# Designing a minibinder against TehB

The surface this binder covers includes an exposed β-strand, a neighboring helix and nearby loops. It belongs to TehB, a putative S-adenosyl-L-methionine-dependent methyltransferase from Pseudovibrio.

Target sequence: MQKYDKVYAKDESYFGHTSKQFTTLFSNLDFDSGTILDLGAGQGRDAIFLAKRGYNVIALDSSKVGLDQLEARAQAENLAIEIVHADALGYNPPQDLDAIVADRFFHELPNNARVKLLQRMLGNLRSGGYMLIADEKSVLPNLRDTLKKEKFEFLRDKNGILFTYKP

Starting minibinder, 84 residues: MEIRAAEGVSPADIERVVRRVLSRLRPAEGVNRIVFQKAHLPDGRRVVVKIALDRRGEAVEARVYESKDPREPEEFIAEIDFRA

Here is the predicted structure of the unmutated complex.
Amino acid sequence: MQKYDKVYAKDESYFGHTSKQFTTLFSNLDFDSGTILDLGAGQGRDAIFLAKRGYNVIALDSSKVGLDQLEARAQAENLAIEIVHADALGYNPPQDLDAIVADRFFHELPNNARVKLLQRMLGNLRSGGYMLIADEKSVLPNLRDTLKKEKFEFLRDKNGILFTYKP
Amino acid sequence: MEIRAAEGVSPADIERVVRRVLSRLRPAEGVNRIVFQKAHLPDGRRVVVKIALDRRGEAVEARVYESKDPREPEEFIAEIDFRA
Repeated sequence: MQKYDKVYAKDESYFGHTSKQFTTLFSNLDFDSGTILDLGAGQGRDAIFLAKRGYNVIALDSSKVGLDQLEARAQAENLAIEIVHADALGYNPPQDLDAIVADRFFHELPNNARVKLLQRMLGNLRSGGYMLIADEKSVLPNLRDTLKKEKFEFLRDKNGILFTYKP
Repeated sequence: MEIRAAEGVSPADIERVVRRVLSRLRPAEGVNRIVFQKAHLPDGRRVVVKIALDRRGEAVEARVYESKDPREPEEFIAEIDFRA
């Protein structure tokens, strides 16, 4: 019991530290409502947080196990959310998204797919829309370079987080 | 199409609410989706409508739950089977 409590506390603190910094950025979005795509939503930690703030969230993941847990929580908590079971590489998002969130998503992709997928997804953002990425240090350089090539504005590039917007 | 509704719930009102929610959804093809949307019954009750849509973007099933305090169990109100 105590051992598992300590492990959960340590894991929650680690994920909470990165996730807390990431979810704090959601409060800095300059729009009160809009459509946000959560790439690799998993169990829906970010998607639930955003849905509770009133955004229209599209939670995309290829893993049914995580999405089943998200579905159950959305039902239990009366959340408004759209759950999409699909592979991101073949998914065509709506146009003019207000934000795309990728929290520890890109490291799950083969290296040769990361930049191509990011470039495509950036095309689905509206002007002034946000691209928010949190990932491992080894994953971020190519994503950062892609965002710079696409002339995105950087509001934060620190602690494994890229907080940017489309001019 | 078959509608099952709890006692005291109008099947016609259920169909109207669910179709209104459906009319507001963005089209999406090639994926299966589960959509949860907030709505109101004509009698003012707050509900959540859960809709399953197939890869052609067509509704397969809808379930309607009364929206209550998060600490209380959701109350099932109605179900639509669009393929029946």

All structures and binding effects here are model predictions, and experiments might show something different.

The binder's second strand pairs with the target strand around Ile81 and Ile83, while its side chains reach Glu71 and Gln75 on the target helix. Each candidate is made from, and compared with, the best design so far, called the reference.

## The helix end and the paired strands

Assume binder Glu74 is mutated to Pro. Is binding predicted to drop?

Prediction: No, it rises. In a binder loop, Glu74 rests against target Gln75 and Asn78, whereas proline touches Ala76 and Asn78. A stiffer, uncharged loop may sit better against the end of the helix. Pro74 is carried forward.

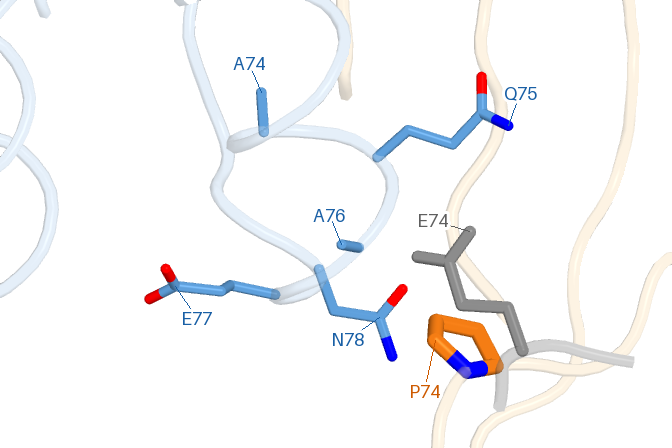
Binder Glu74 (gray) to Pro (orange), with target residues Ala74 through Asn78 in blue. In every panel, a dashed line is a polar contact in that particular model; the description keeps to bonds found in a majority of the models.

Would Asn32 to Leu, together with Tyr65 to Phe, be a step backward for this binder?

Prediction: No, a step forward. On the second strand, Asn32 only grazes the target, while Leu32 forms a backbone hydrogen bond with target His85, perhaps because leucine suits a strand better. On the fourth strand, Phe65 stays against target Gln75 but loses tyrosine's hydrogen bond to it. Neither mutation can be credited alone, and both join the reference.

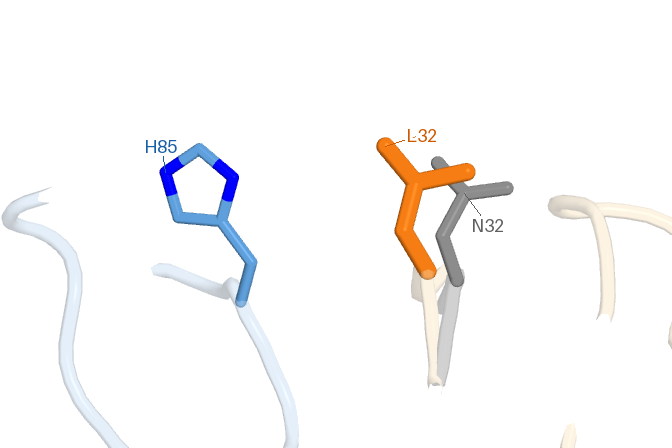
Binder Asn32 to Leu, beside target His85.

Up, down, or flat: predicted binding after binder Val31 to Met and Arg33 to Tyr?

Prediction: Far down. In the reference, loop residue Val31 lies against target Val84, Ala86 and Tyr91, while Arg33 touches target Val84 and forms a salt bridge with Glu82. The candidate cannot be placed reliably on the target. Lost charge pairing or crowding could be responsible, and neither mutation is kept.

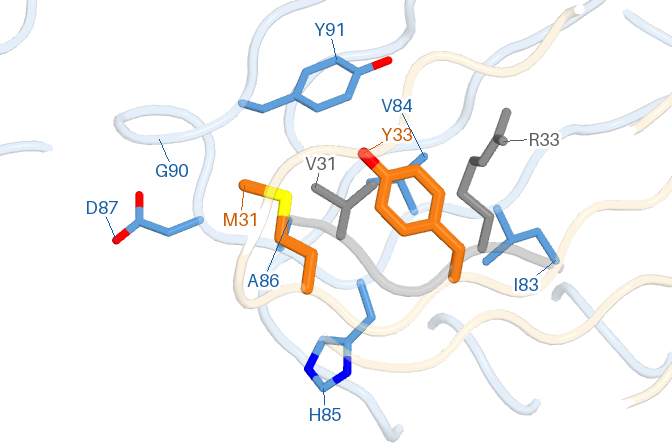
Binder Val31 to Met and Arg33 to Tyr, near target Val84, Ala86 and Tyr91.

Assume binder Phe36 is mutated to Ile. Is binding predicted to drop?

Prediction: Yes, it drops. From the second strand, Phe36 reaches target Glu71, Ala74, Gln75 and Ile81. Isoleucine keeps the backbone hydrogen bond to Ile81 but loses Ala74 and Gln75, suggesting that it is too short to bridge strand and helix as the ring does. Phe36 stays.

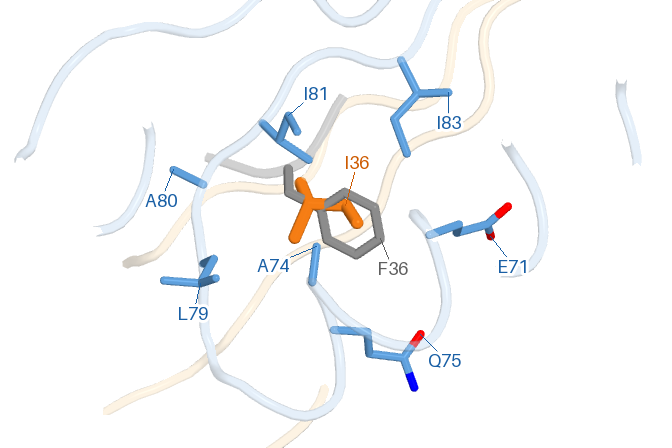
Binder Phe36 to Ile, with target Glu71, Ala74, Gln75 and Ile81.

## Around target Gln75 and Asn78

Would Val48 to Leu set this binder back?

Prediction: No, it is a large step forward. On the third strand, Val48 touches only target Asn78, while the longer leucine also reaches Gln75. Nearby, binder Lys38 moves from target Ala80 to Asn78 and hydrogen-bonds to its backbone, and binder Phe36 gains target Ile83. The extra reach seems to settle the whole patch. Leu48 enters the reference.

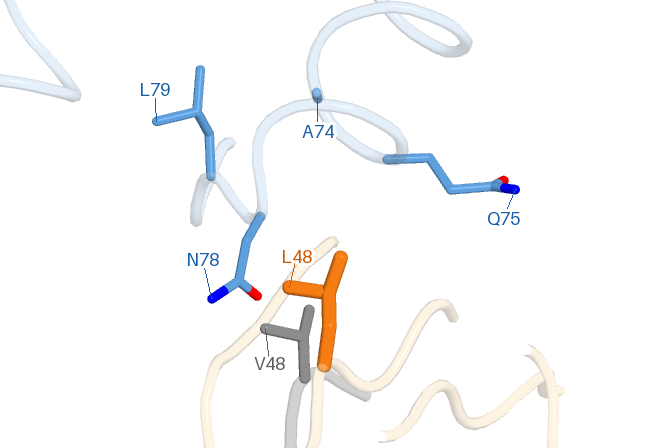
Binder Val48 to Leu, with target Ala74, Gln75, Asn78 and Leu79.

Up, down, or flat: predicted binding after binder Leu48 to Ile?

Prediction: Sharply down. Isoleucine retains target Asn78 but not Gln75, and the contacts just gained by binder Lys38 and Phe36 disappear. The two side chains are the same size, so shape is the likely cause: isoleucine, like valine, branches next to the backbone. Leu48 stays.

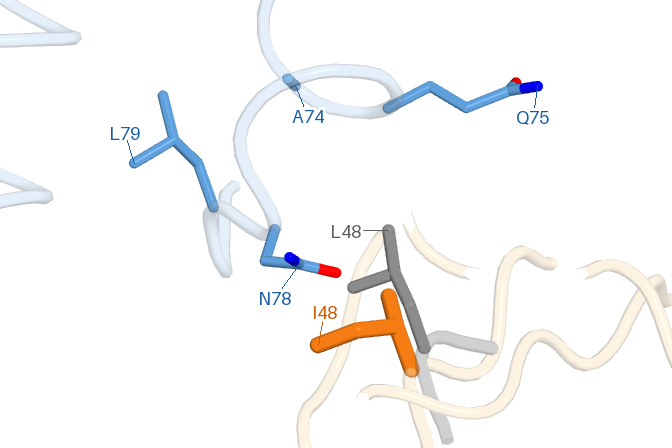
Binder Leu48 to Ile, near target Gln75 and Asn78.

## Across the target's strand, helix and loops

Assume binder Ala28 is mutated to Glu. Is binding expected to weaken?

Prediction: No, it stays about level. Ala28 sits in a loop with no lasting target contact. Glutamate reaches target Tyr91 but also approaches the negatively charged Glu82, so packing and repulsion may cancel. The reference keeps alanine.

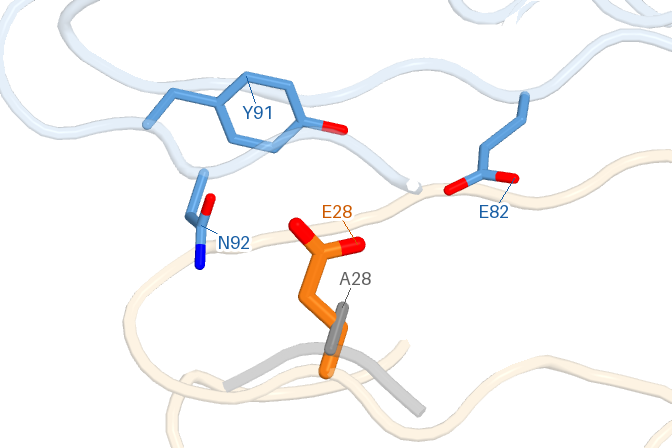
Binder Ala28 to Glu, with target Glu82, Tyr91 and Asn92.

Would Phe36 to Asp be a step backward for this binder?

Prediction: Yes, modelled binding worsens greatly. The reference's ring lies among target Glu71, Ala74, Gln75, Ala80 and Ile83, and with aspartate no dependable bound arrangement emerges. A short, charged side chain probably leaves this space unfilled and is costly to bury near Glu71. Phe36 is retained.

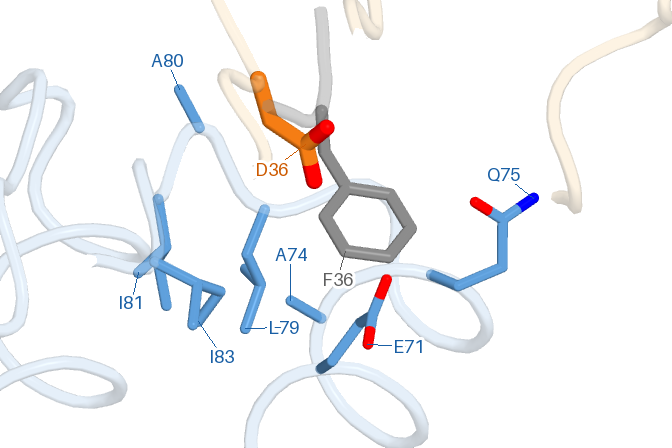
Binder Phe36 to Asp, with target Glu71, Ala74, Gln75 and Ile83.

Up, down, or flat: computed binding after binder Arg33 to Asn and Lys38 to Val?

Prediction: Down by a wide margin. These second-strand mutations remove the side chains that pair with target Glu82 and hydrogen-bond to the backbone of target Asn78. The candidate's position on the target is too uncertain to describe new contacts, and either loss could matter. Both mutations are set aside.

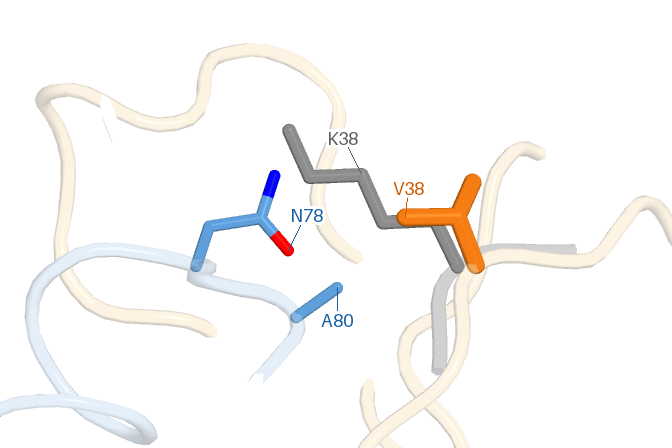
Binder Lys38 to Val, overlaid on the reference's pose, near target Asn78 and Ala80.

Assume binder Phe65 is mutated to Leu. Is binding predicted to fall?

Prediction: No, it holds roughly steady. Both side chains lean on target Gln75, so this contact apparently needs no aromatic ring. The reference keeps Phe65.

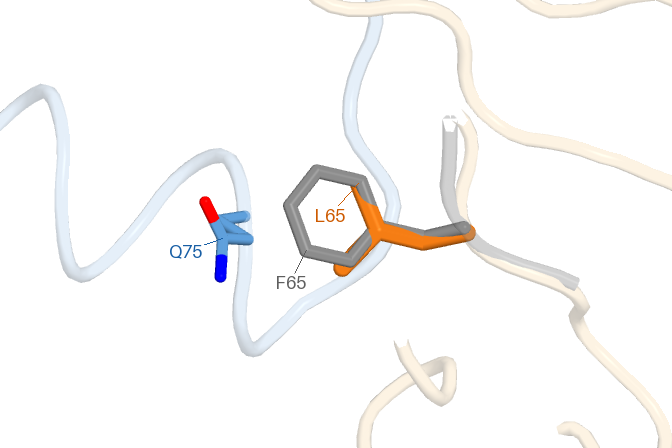
Binder Phe65 to Leu, beside target Gln75.

Would Lys38 to Tyr cost this binder ground?

Prediction: No, it is more like standing still. Tyrosine preserves lysine's contacts with target Asn78, spreads over Leu79 and Ala80, and hydrogen-bonds to the Ala80 backbone. Meanwhile binder Leu48 loses target Gln75, which may offset these gains. Lys38 remains.

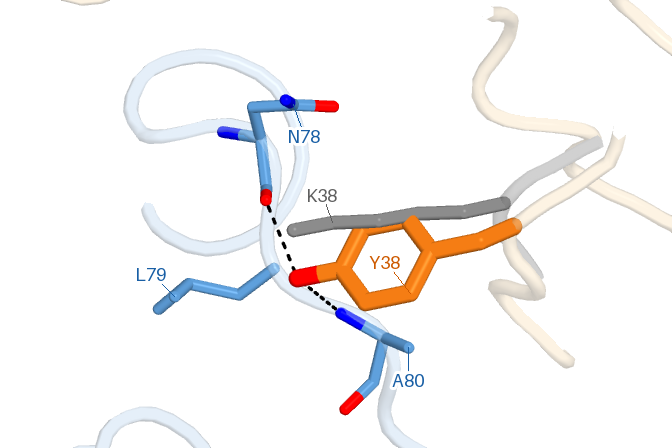
Binder Lys38 to Tyr, with target Asn78, Leu79 and Ala80.

Up, down, or flat: predicted binding after binder Arg26 to Tyr and Leu48 to Ala?

Prediction: Steeply down. At loop position 26, tyrosine still contacts target Tyr91 and Pro94 and adds Ile58, but trades the salt bridge with Glu82 for a hydrogen bond. Ala48 loses target Gln75 and hardly reaches Asn78. Earlier results make position 48 a likely contributor, though the effects are not separated. Neither mutation is kept.

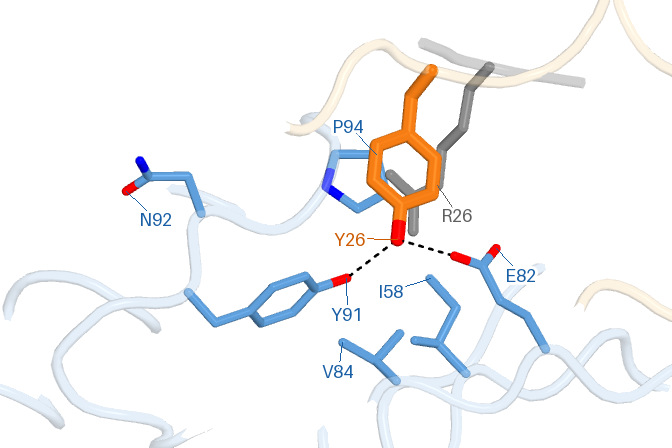
Binder Arg26 to Tyr, with target Ile58, Glu82, Tyr91 and Pro94.

## Along the binder's second strand

Assume binder Leu32 is mutated to Thr. Is binding predicted to drop?

Prediction: No, it stays about level. The hydrogen bond to target His85 runs between backbones and persists with threonine, which also suits strands. Leu32 stays in the reference.

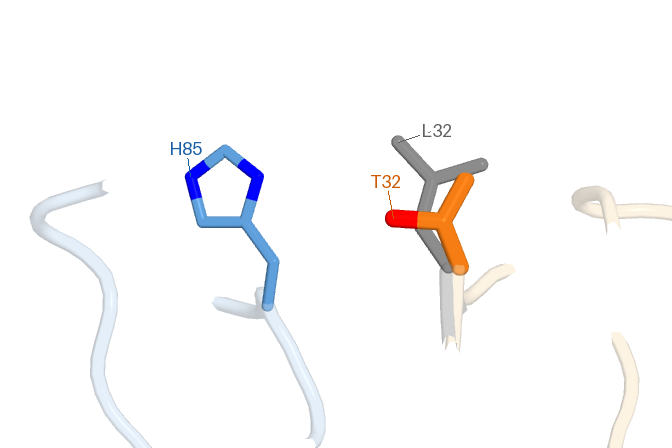
Binder Leu32 to Thr, beside target His85.

Would Ile34 to Tyr be a step backward for this binder?

Prediction: Yes, computed binding worsens. The backbone bond to target Ile83 survives, but packing against target Glu71 is lost, as is the hydrogen bond from binder Arg26 to target Tyr91. The bulky ring may not fit where isoleucine meets the helix. Ile34 remains.

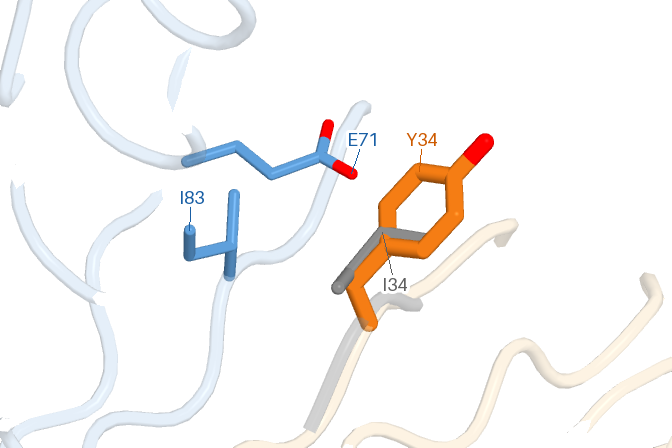
Binder Ile34 to Tyr, with target Glu71 and Ile83.

Up, down, or flat: expected binding after binder Ala6 to Ser and Leu32 to Thr?

Prediction: Essentially flat. Loop position 6 makes no persistent target contact with either residue, and Thr32 again holds the backbone bond to target His85. Binder Arg26 loses its hydrogen bond to target Tyr91 here too, suggesting that this bond matters little. The reference is unchanged.

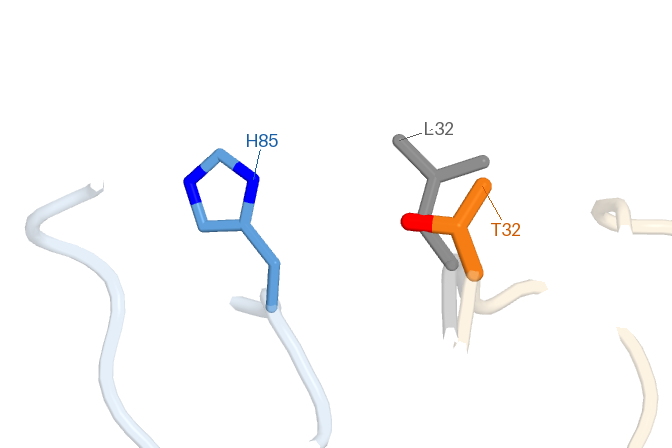
Binder Leu32 to Thr, shown with target His85.

Assume binder Ile34 to Val and Gln37 to Ala are introduced. Is binding predicted to drop?

Prediction: No, it is about the same. Valine, branched like isoleucine, maintains both the packing against target Glu71 and the backbone bond to Ile83. Position 37 only brushes target Ala80 before and after. Binder Lys50 stops packing against Glu71 with no evident net cost. Neither mutation is carried forward.

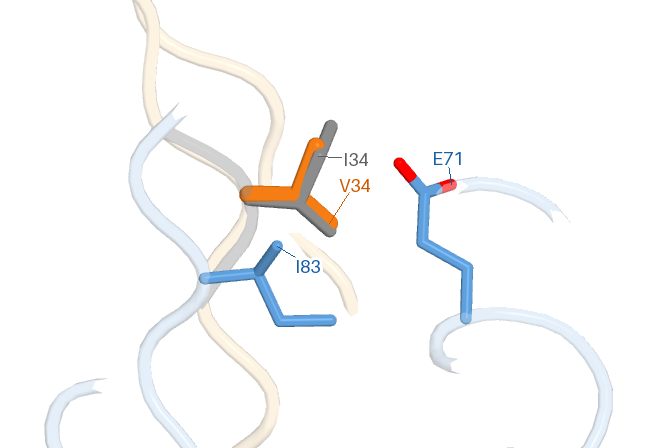
Binder Ile34 to Val, with target Glu71 and Ile83.

## The whole interface

The best design combines Glu74 to Pro, Asn32 to Leu, Tyr65 to Phe and Val48 to Leu, and is predicted to bind far better than the start.

Final sequence: MEIRAAEGVSPADIERVVRRVLSRLRPAEGVLRIVFQKAHLPDGRRVLVKIALDRRGEAVEARVFESKDPREPPEFIAEIDFRA

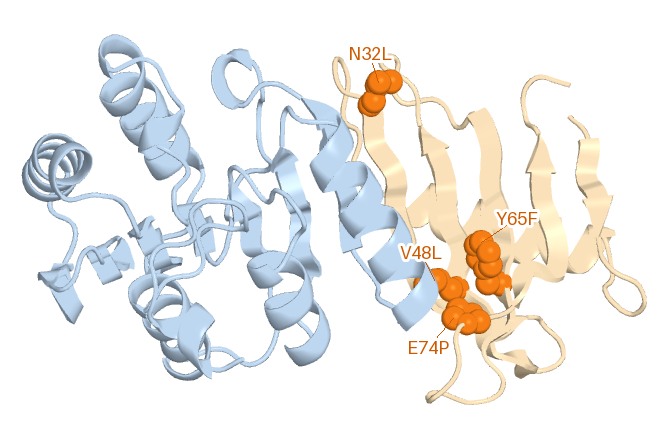
The final complex, with the target pale blue, the binder pale orange and side chains that differ from the start as orange spheres.

The predictions favor a binder strand whose positions 32, 34 and 36 pair with the backbone of target His85, Ile83 and Ile81. Leucine or threonine serves at 32, and a compact branched hydrophobe at 34. Facing the target helix and the loop after it, they favor phenylalanine at binder position 36, leucine at 48 and proline at 74, with phenylalanine or leucine at 65 and lysine or tyrosine at 38.

They also support keeping binder Arg26 and Arg33 beside target Glu82, and binder Val31 against target Val84, although this evidence comes only from paired mutations. The predicted liabilities to avoid are a smaller or acidic residue at binder position 36, valine or isoleucine (and probably alanine) at 48, and a bulky ring at 34.